# Substitutions in a nanobody against a plant glycosyltransferase

The target is a Core-2/I-branching beta-1,6-N-acetylglucosaminyltransferase family protein from Mesangiospermae, or possibly one domain of it: MFLTRGPLPLLPLWERFFKGHGKYFSIYVHTDPGYVLNVSSGSPFYGSVLLLDAERRLLANALLEFSNERFILLSESCIPVYNFKTVYNYLVHSGHGFVEAYDDPSRYGRGRYNRRMLPYIWVRQWRKGSQWFEMQRALAAYVVSDTKYHKLFKKYCTPACYPDEHFLPTFINMFHGSMNSNRTVTWVDWSLGGPHPATYSAVNITEGLIQSIRMNQTLCSYNSGVTPICHLFARKFDASALQPLLNLTSRVMEF

The starting binder is a 119-residue nanobody: QGQLVESGGGLVQPGGSLRLSCADAGSTSSGYSMAWYRQAPGKERELVARILSGGVILYADFVKGRFTISRDNAKSTLYLQMNSLKPEDTAMYYCARGNQQRPGAPLYWGQGTRVTVSA

The site centres on target residues Trp187 to Pro195, a strand running into a loop. The nanobody's CDR3 makes backbone hydrogen bonds with target Trp190 and Ser191, while CDR2 supplies Arg50 for a salt bridge with target Asp189 and reaches the target helix carrying Leu209.

Every structure and binding effect described here is a computational prediction, not a measurement. Numbering is sequential along each chain and follows no antibody scheme. Each trial modifies the incumbent, the best design so far.

## Around the target's Ser191 loop

Trial 1 combines Leu52Gln and Arg102His. Binder Leu52 grazes target Asp189, Ser191, Tyr200 and Leu209, and Arg102 rests against target Tyr102. Against the incumbent, the pair is predicted to bind more weakly. The variant cannot be placed reliably, so its contacts offer no explanation, and either substitution could be responsible.

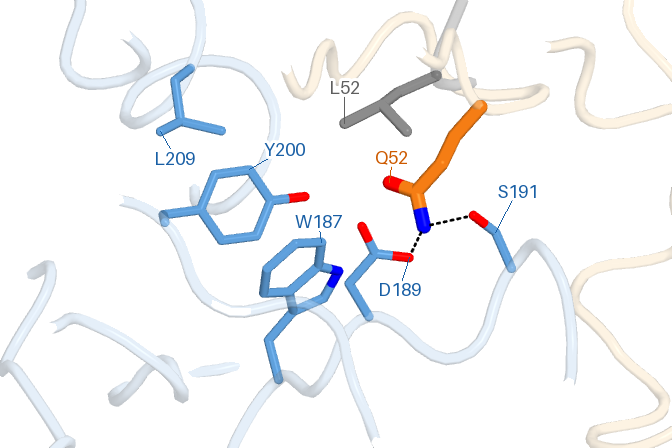
Leu52Gln, with the old side chain gray, the new one orange, and target residues including Asp189, Ser191 and Tyr200 blue. Only one of the repeated predictions is pictured each time, with dashes for its possible hydrogen bonds; the discussion ignores those that don't recur across predictions.

Trial 2 is Pro103Arg in CDR3, where the proline lies against target Trp190 and its backbone hydrogen bonds to target Lys128. In the computational screen, this is predicted to weaken binding. No dependable pose emerges. Proline restricts the backbone, and this version of the loop may need that restraint.

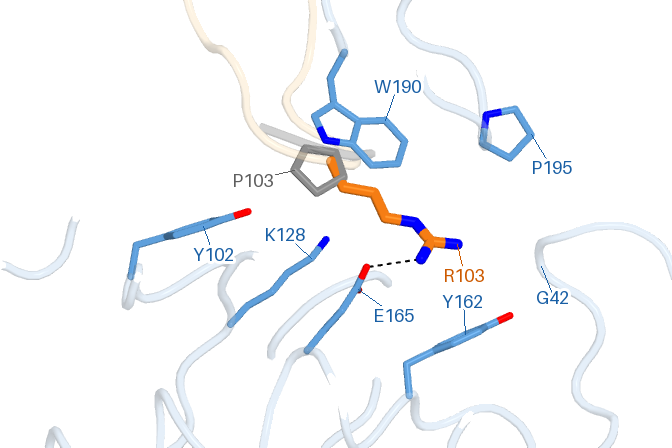
Pro103Arg with target Lys128, Glu165, Trp190 and Pro195.

Trial 3 is Leu58Ile, at a CDR2 position just within reach of target Tyr200 and Asn204. Were the binder to take it on, we would expect essentially no change in binding. Isoleucine sits more fully against Tyr200, but moving the branch in an aliphatic side chain apparently matters little here. Leu58 stays.

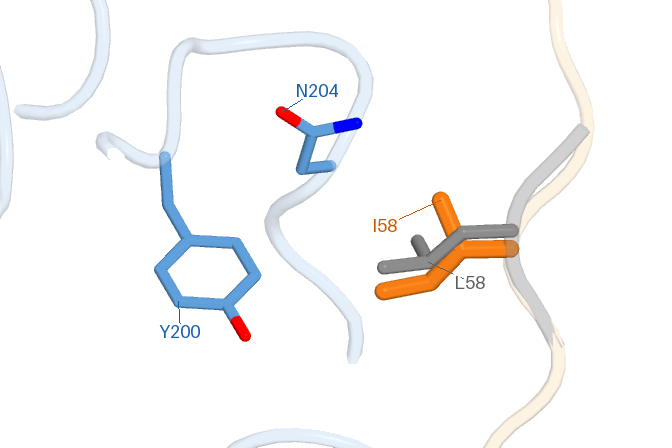
Leu58Ile beside target Tyr200 and Asn204.

Trial 4, Ser33Glu, replaces a CDR1 serine that hydrogen bonds to target Ser191. Relative to the incumbent, predicted binding is weaker, and the pose is uncertain. Glutamate may be too long for this spot, or its charge may be unwelcome near target Asp189.

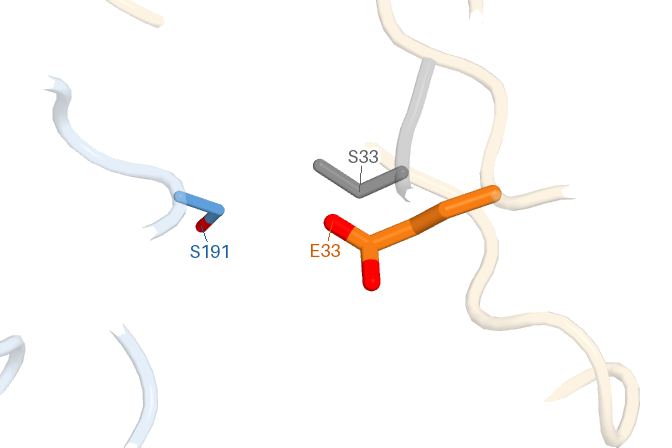
Ser33Glu beside target Ser191.

## CDR3 along target Trp190 to Pro195

Trial 5 pairs Asn99His with Gly104Tyr. Binder Asn99 shares a backbone hydrogen bond with target Ser191, while Gly104 only brushes target Tyr108 and Gly194. The screen predicts stronger binding, and both substitutions enter the incumbent.

His99 keeps the same backbone bond. Tyr104 lies against target Tyr108, Gly194 and Pro195 and adds a main-chain hydrogen bond with Gly194. An aromatic ring suits the exposed backbone and proline ring of such a patch, which could explain the gain, although the two substitutions are not tested separately.

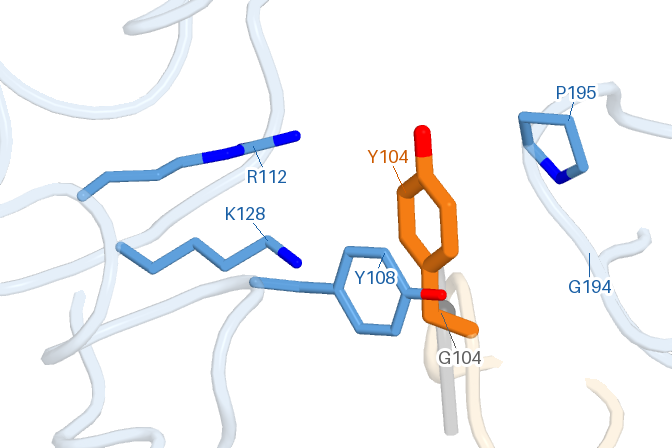
Gly104Tyr with target Tyr108, Gly194 and Pro195.

Trial 6 makes Arg102Asn and Tyr104Lys, replacing the arginine on target Tyr102 and the ring on target Tyr108, Gly194 and Pro195. Adopting both would bring a large predicted loss of binding. The model finds no convincing placement. Two packing surfaces change at once, and the lysine may also be repelled by nearby target Arg112 and Lys128.

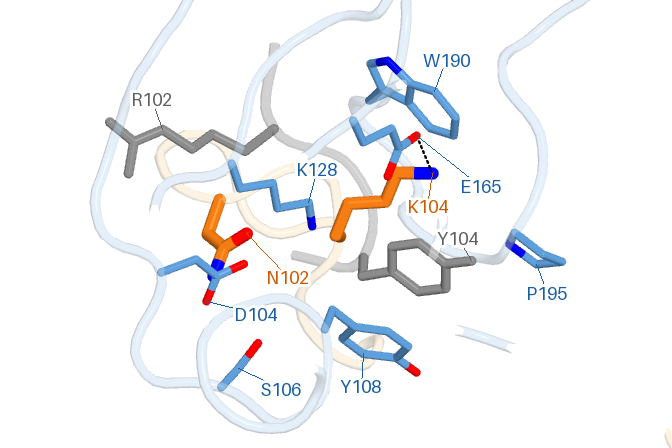
Tyr104Lys and Arg102Asn with target Tyr108, Lys128, Trp190 and Pro195.

Trial 7 combines Tyr59His in CDR2 with Gln100Pro. Binder Tyr59 skims target Asn204, whereas Gln100 pairs its backbone with target Trp190 and leans on Ser191. Beside the incumbent, this variant is computed to bind far more weakly, and it has no trustworthy pose. Proline lacks an amide hydrogen and could disrupt the backbone pairing, though a contribution from His59 cannot be excluded.

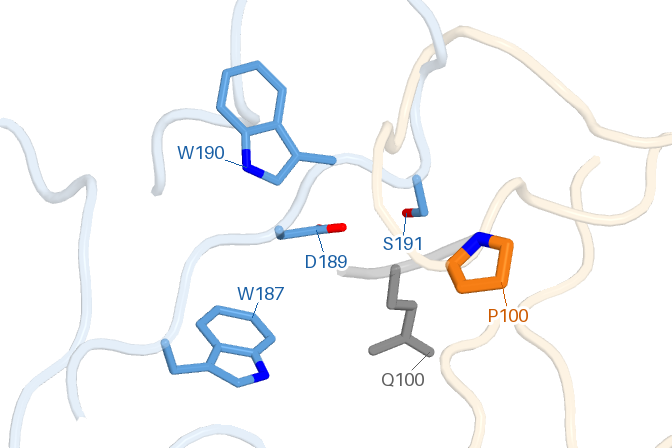
Gln100Pro, laid onto the earlier design's pose, with target Trp187, Asp189, Trp190 and Ser191.

Trial 8 tests His99Glu and Tyr104Val. Binder His99 holds the backbone bond to target Ser191, and Tyr104 covers the patch around target Pro195. The calculation predicts that the pair weakens binding.

Val104 retains the tyrosine's packing partners and backbone bond, and binder Arg50 gains a hydrogen bond to target Tyr200. Glu99, however, loses the Ser191 bond and only grazes the loop. An acid near target Asp189 may disturb the pairing, and valine's smaller surface may cost something too.

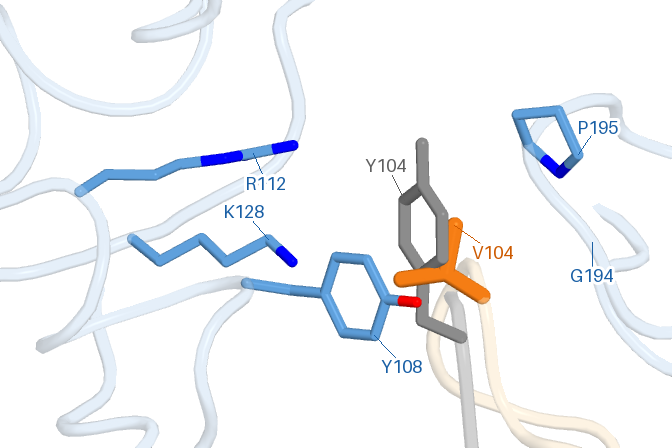
Tyr104Val with target Tyr108, Gly194 and Pro195.

## The helix at target Leu209

Trial 9 brings Ser30Gln and Val56Tyr. In the incumbent, binder Ser30 lightly touches target Thr218 and Val56 sits on target Leu209. With both in place, binding would be expected to improve, and the pair is carried forward.

Gln30 remains peripheral. Tyr56 spreads over target Gly208 and Leu209 and hydrogen bonds to the backbone of Asn204. A helical glycine leaves room for a ring, so the tyrosine is a plausible contributor. Elsewhere, binder Leu52 settles against target Trp187, binder Gln100 trades packing with target Ser191 for a hydrogen bond to Asp189, and binder Gln101 gains a backbone hydrogen bond to target Trp190.

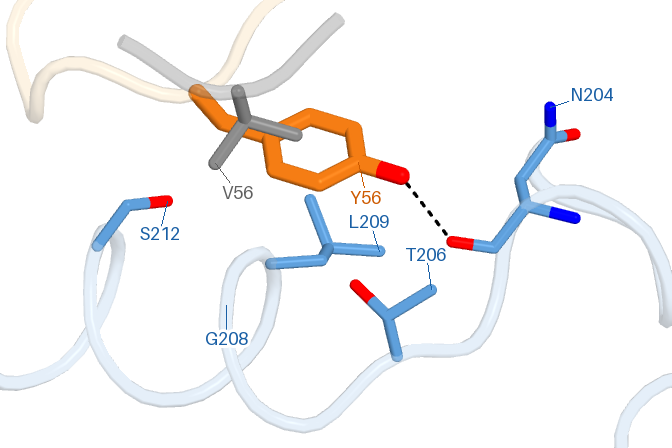
Val56Tyr with target Asn204, Gly208 and Leu209.

Trial 10, Tyr56Ile, changes only that ring, with its helix packing and its bond to target Asn204. Compared with the incumbent, modelled binding is weaker. Isoleucine contacts target Gly208, Leu209 and Ser212 but has no hydroxyl to offer, and the new contacts of binder Leu52 and Gln101 disappear. Aliphatic packing alone seems a poor substitute for tyrosine.

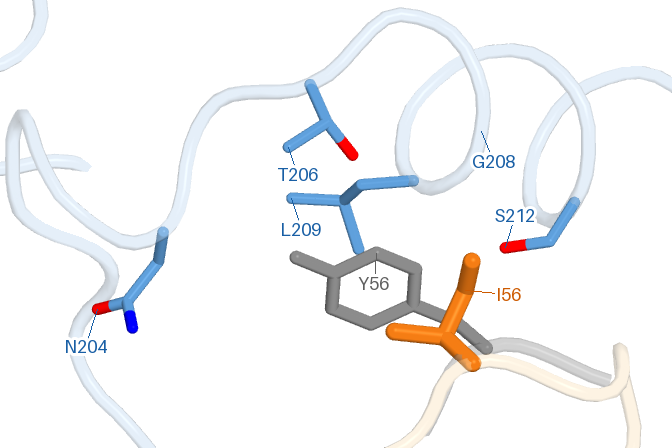
Tyr56Ile with target Asn204, Gly208, Leu209 and Ser212.

## CDR3 beside target Trp190

Trial 11 applies Pro103Arg to the present incumbent, whose proline rests on target Trp190. The screen predicts stronger binding, and Arg103 is kept.

The arginine lies along target Trp190 and Pro195, forms a salt bridge with Glu165 and hydrogen bonds to the Pro195 backbone, while its own backbone bonds to target Lys128. Binder Ser33 loses its bond to target Ser191. The same substitution fares worse in trial 2, before Gln30, Tyr56, His99 and Tyr104 are present. Perhaps the neighbouring Tyr104 now anchors the loop well enough to make proline dispensable.

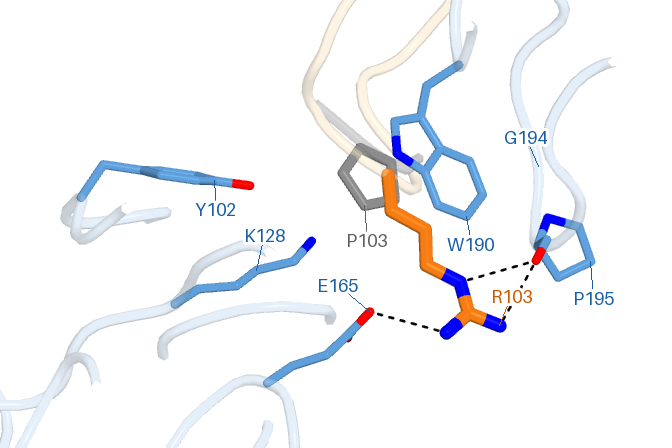
Pro103Arg with target Lys128, Glu165, Trp190 and Pro195.

## CDR2 along target Thr206 to Ser212

Trial 12 is Tyr56Gln. The binder's tyrosine still covers target Gly208 and Leu209, though its hydrogen bond now goes to Thr206. Were glutamine to replace it, the predicted result would be a loss of binding. Gln56 keeps both packing partners and bonds to the Leu209 backbone, and binder Ser33 recovers its bond to target Ser191. Simply having a hydrogen bond appears insufficient, so the ring's breadth and reach probably matter.

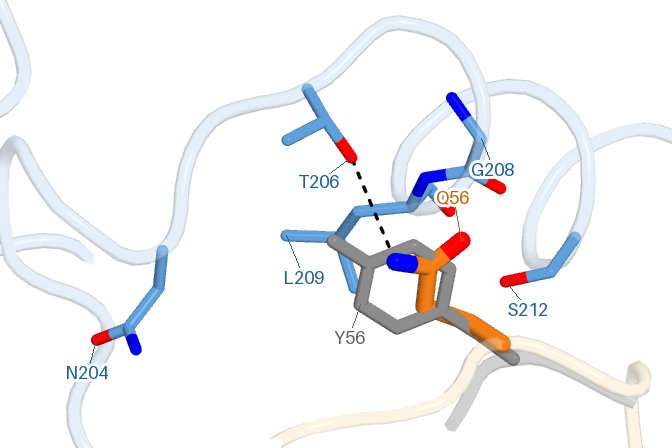
Tyr56Gln with target Thr206, Gly208 and Leu209.

Trial 13 joins Ser33Ala and Gly54Asn. Binder Ser33 makes only glancing contact with target Ser191, as does Gly54 with target Ser212. Against the incumbent, the prediction is stronger binding, and both are retained.

Ala33 stays marginal, while Asn54 nestles against target Ser212 and hydrogen bonds to both its side chain and its backbone. Binder Gln100 loses packing with target Trp187, and Gln101 loses a bond to the backbone of target Val188. The short amide's bonds may outweigh these losses, but alanine's share is unresolved.

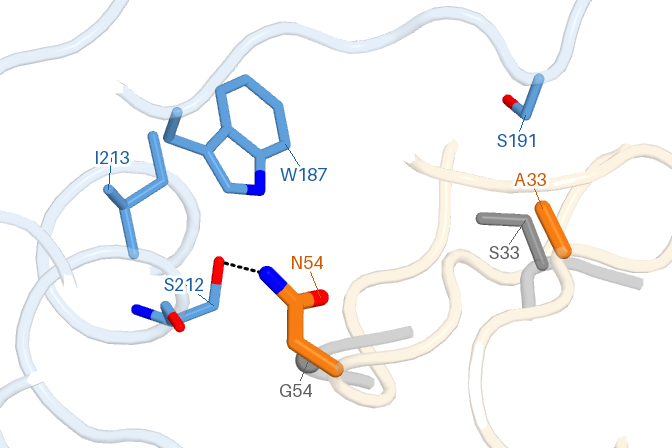
Gly54Asn and Ser33Ala with target Trp187, Ser191, Ser212 and Ile213.

Trial 14 makes Asn54Val and Leu58Phe, replacing the amide bonded to target Ser212 and a leucine now resting on target Tyr200. In the screen, these are predicted to weaken binding. Both new residues keep their packing partners, but valine cannot make the hydrogen bonds to Ser212. That is the simplest explanation, though phenylalanine's bulk could also contribute.

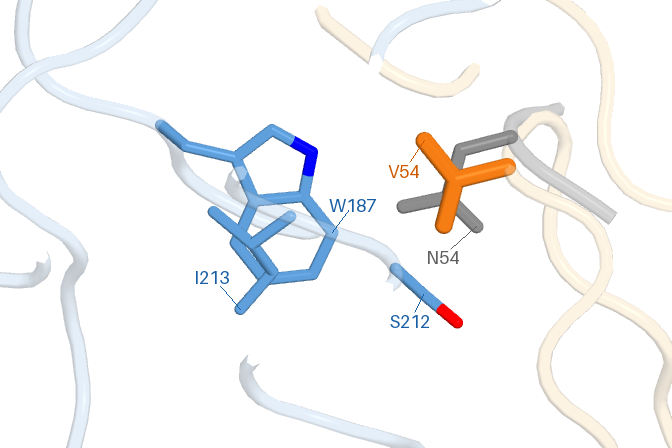
Asn54Val with target Trp187, Ser212 and Ile213.

Trial 15 combines Asn54Gln and Tyr56Gln. Binder Asn54 engages target Ser212, while Tyr56 bonds to target Thr206 and covers Gly208, Leu209 and Ser212. Taking on both would be expected to weaken binding greatly.

Gln54, one methylene longer, shifts to a hydrogen bond with target Asn216 and packing with Gln217. Gln56 retains only target Leu209 and Ser212. Binder Leu47 meets target Leu192, but His99 and Gln100 lose their bonds to target Ser191 and Asp189, respectively. This suggests that a changed fit at the helix carries through to CDR3.

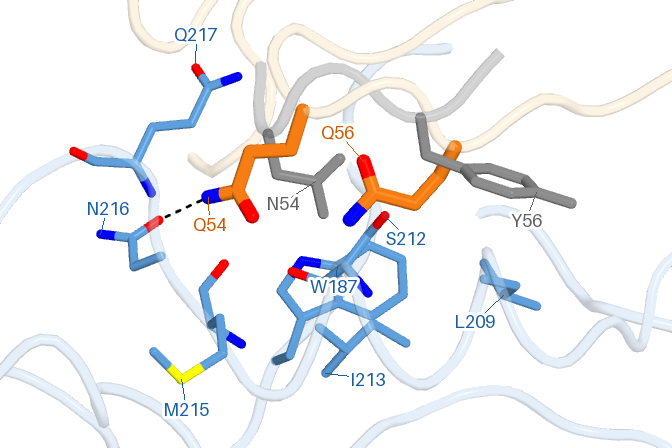
Tyr56Gln and Asn54Gln with target Leu209, Ser212, Asn216 and Gln217.

Trial 16 tests Tyr56Met and Gln101His. Binder Tyr56 has the same helix contacts and bond to target Thr206, and Gln101 brushes target Glu100, Val188, Trp190 and His231. Set against the incumbent, predicted binding is far weaker.

Met56 contacts target Trp187, Leu209 and Ser212 without a hydrogen bond, and His101 only skims target Trp190. Binder Leu47 again meets target Leu192, while Asn54 loses its packing and side-chain bond with target Ser212 and His99 loses its bond to target Ser191. Tyrosine may help seat the wider interface, although His101 could share responsibility.

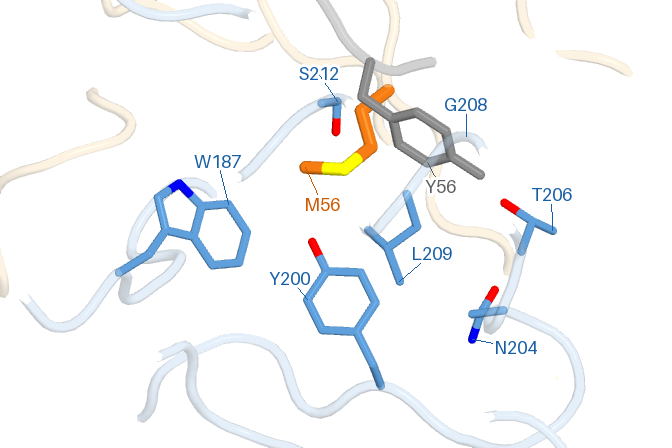
Tyr56Met with target Trp187, Thr206, Leu209 and Ser212.

## The whole interface

The best design overall comes from trial 13 and is predicted to bind far better than the start, with a confidently modelled interface. It carries Ser30Gln, Ser33Ala, Gly54Asn, Val56Tyr, Asn99His, Pro103Arg and Gly104Tyr.

Its sequence is: QGQLVESGGGLVQPGGSLRLSCADAGSTSQGYAMAWYRQAPGKERELVARILSNGYILYADFVKGRFTISRDNAKSTLYLQMNSLKPEDTAMYYCARGHQQRRYAPLYWGQGTRVTVSA

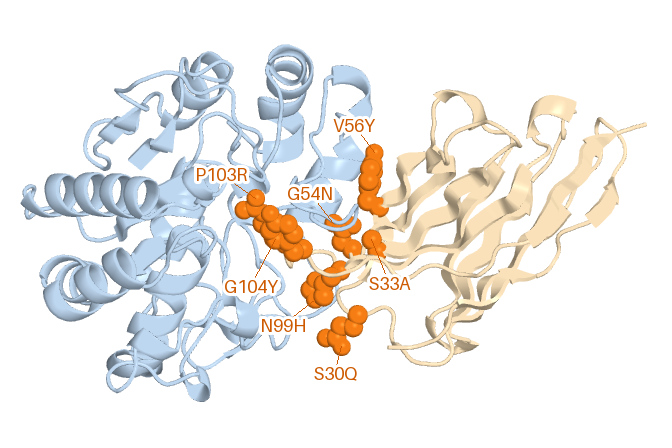
The final complex, with the target pale blue, the binder pale orange and side chains that differ from the start as orange spheres.

The predictions favor a binder that holds both the target's Ser191 loop and its Leu209 helix. At the loop, binder positions 99 and 100 supply backbone pairing, an arginine at 103 reaches target Glu165, and a tyrosine at 104 covers target Tyr108, Gly194 and Pro195. The benefit of Arg103 depends on the rest of the binder. Binder Arg50, Arg102 and Leu107 engage target Asp189, Tyr102 and Leu192, respectively, though none is varied alone.

At the helix, the predictions favor tyrosine at binder position 56, for broad packing and a hydrogen bond, and the short amide of asparagine at 54 for target Ser212. Nearby, binder Leu52 meets target Trp187, and leucine or isoleucine at 58 suits target Tyr200. They disfavor glutamate at binder position 33 and every tested replacement of Tyr56. On the less certain evidence of paired substitutions, they also argue against valine or glutamine at 54, glutamate at 99, proline at 100, and lysine or valine at 104.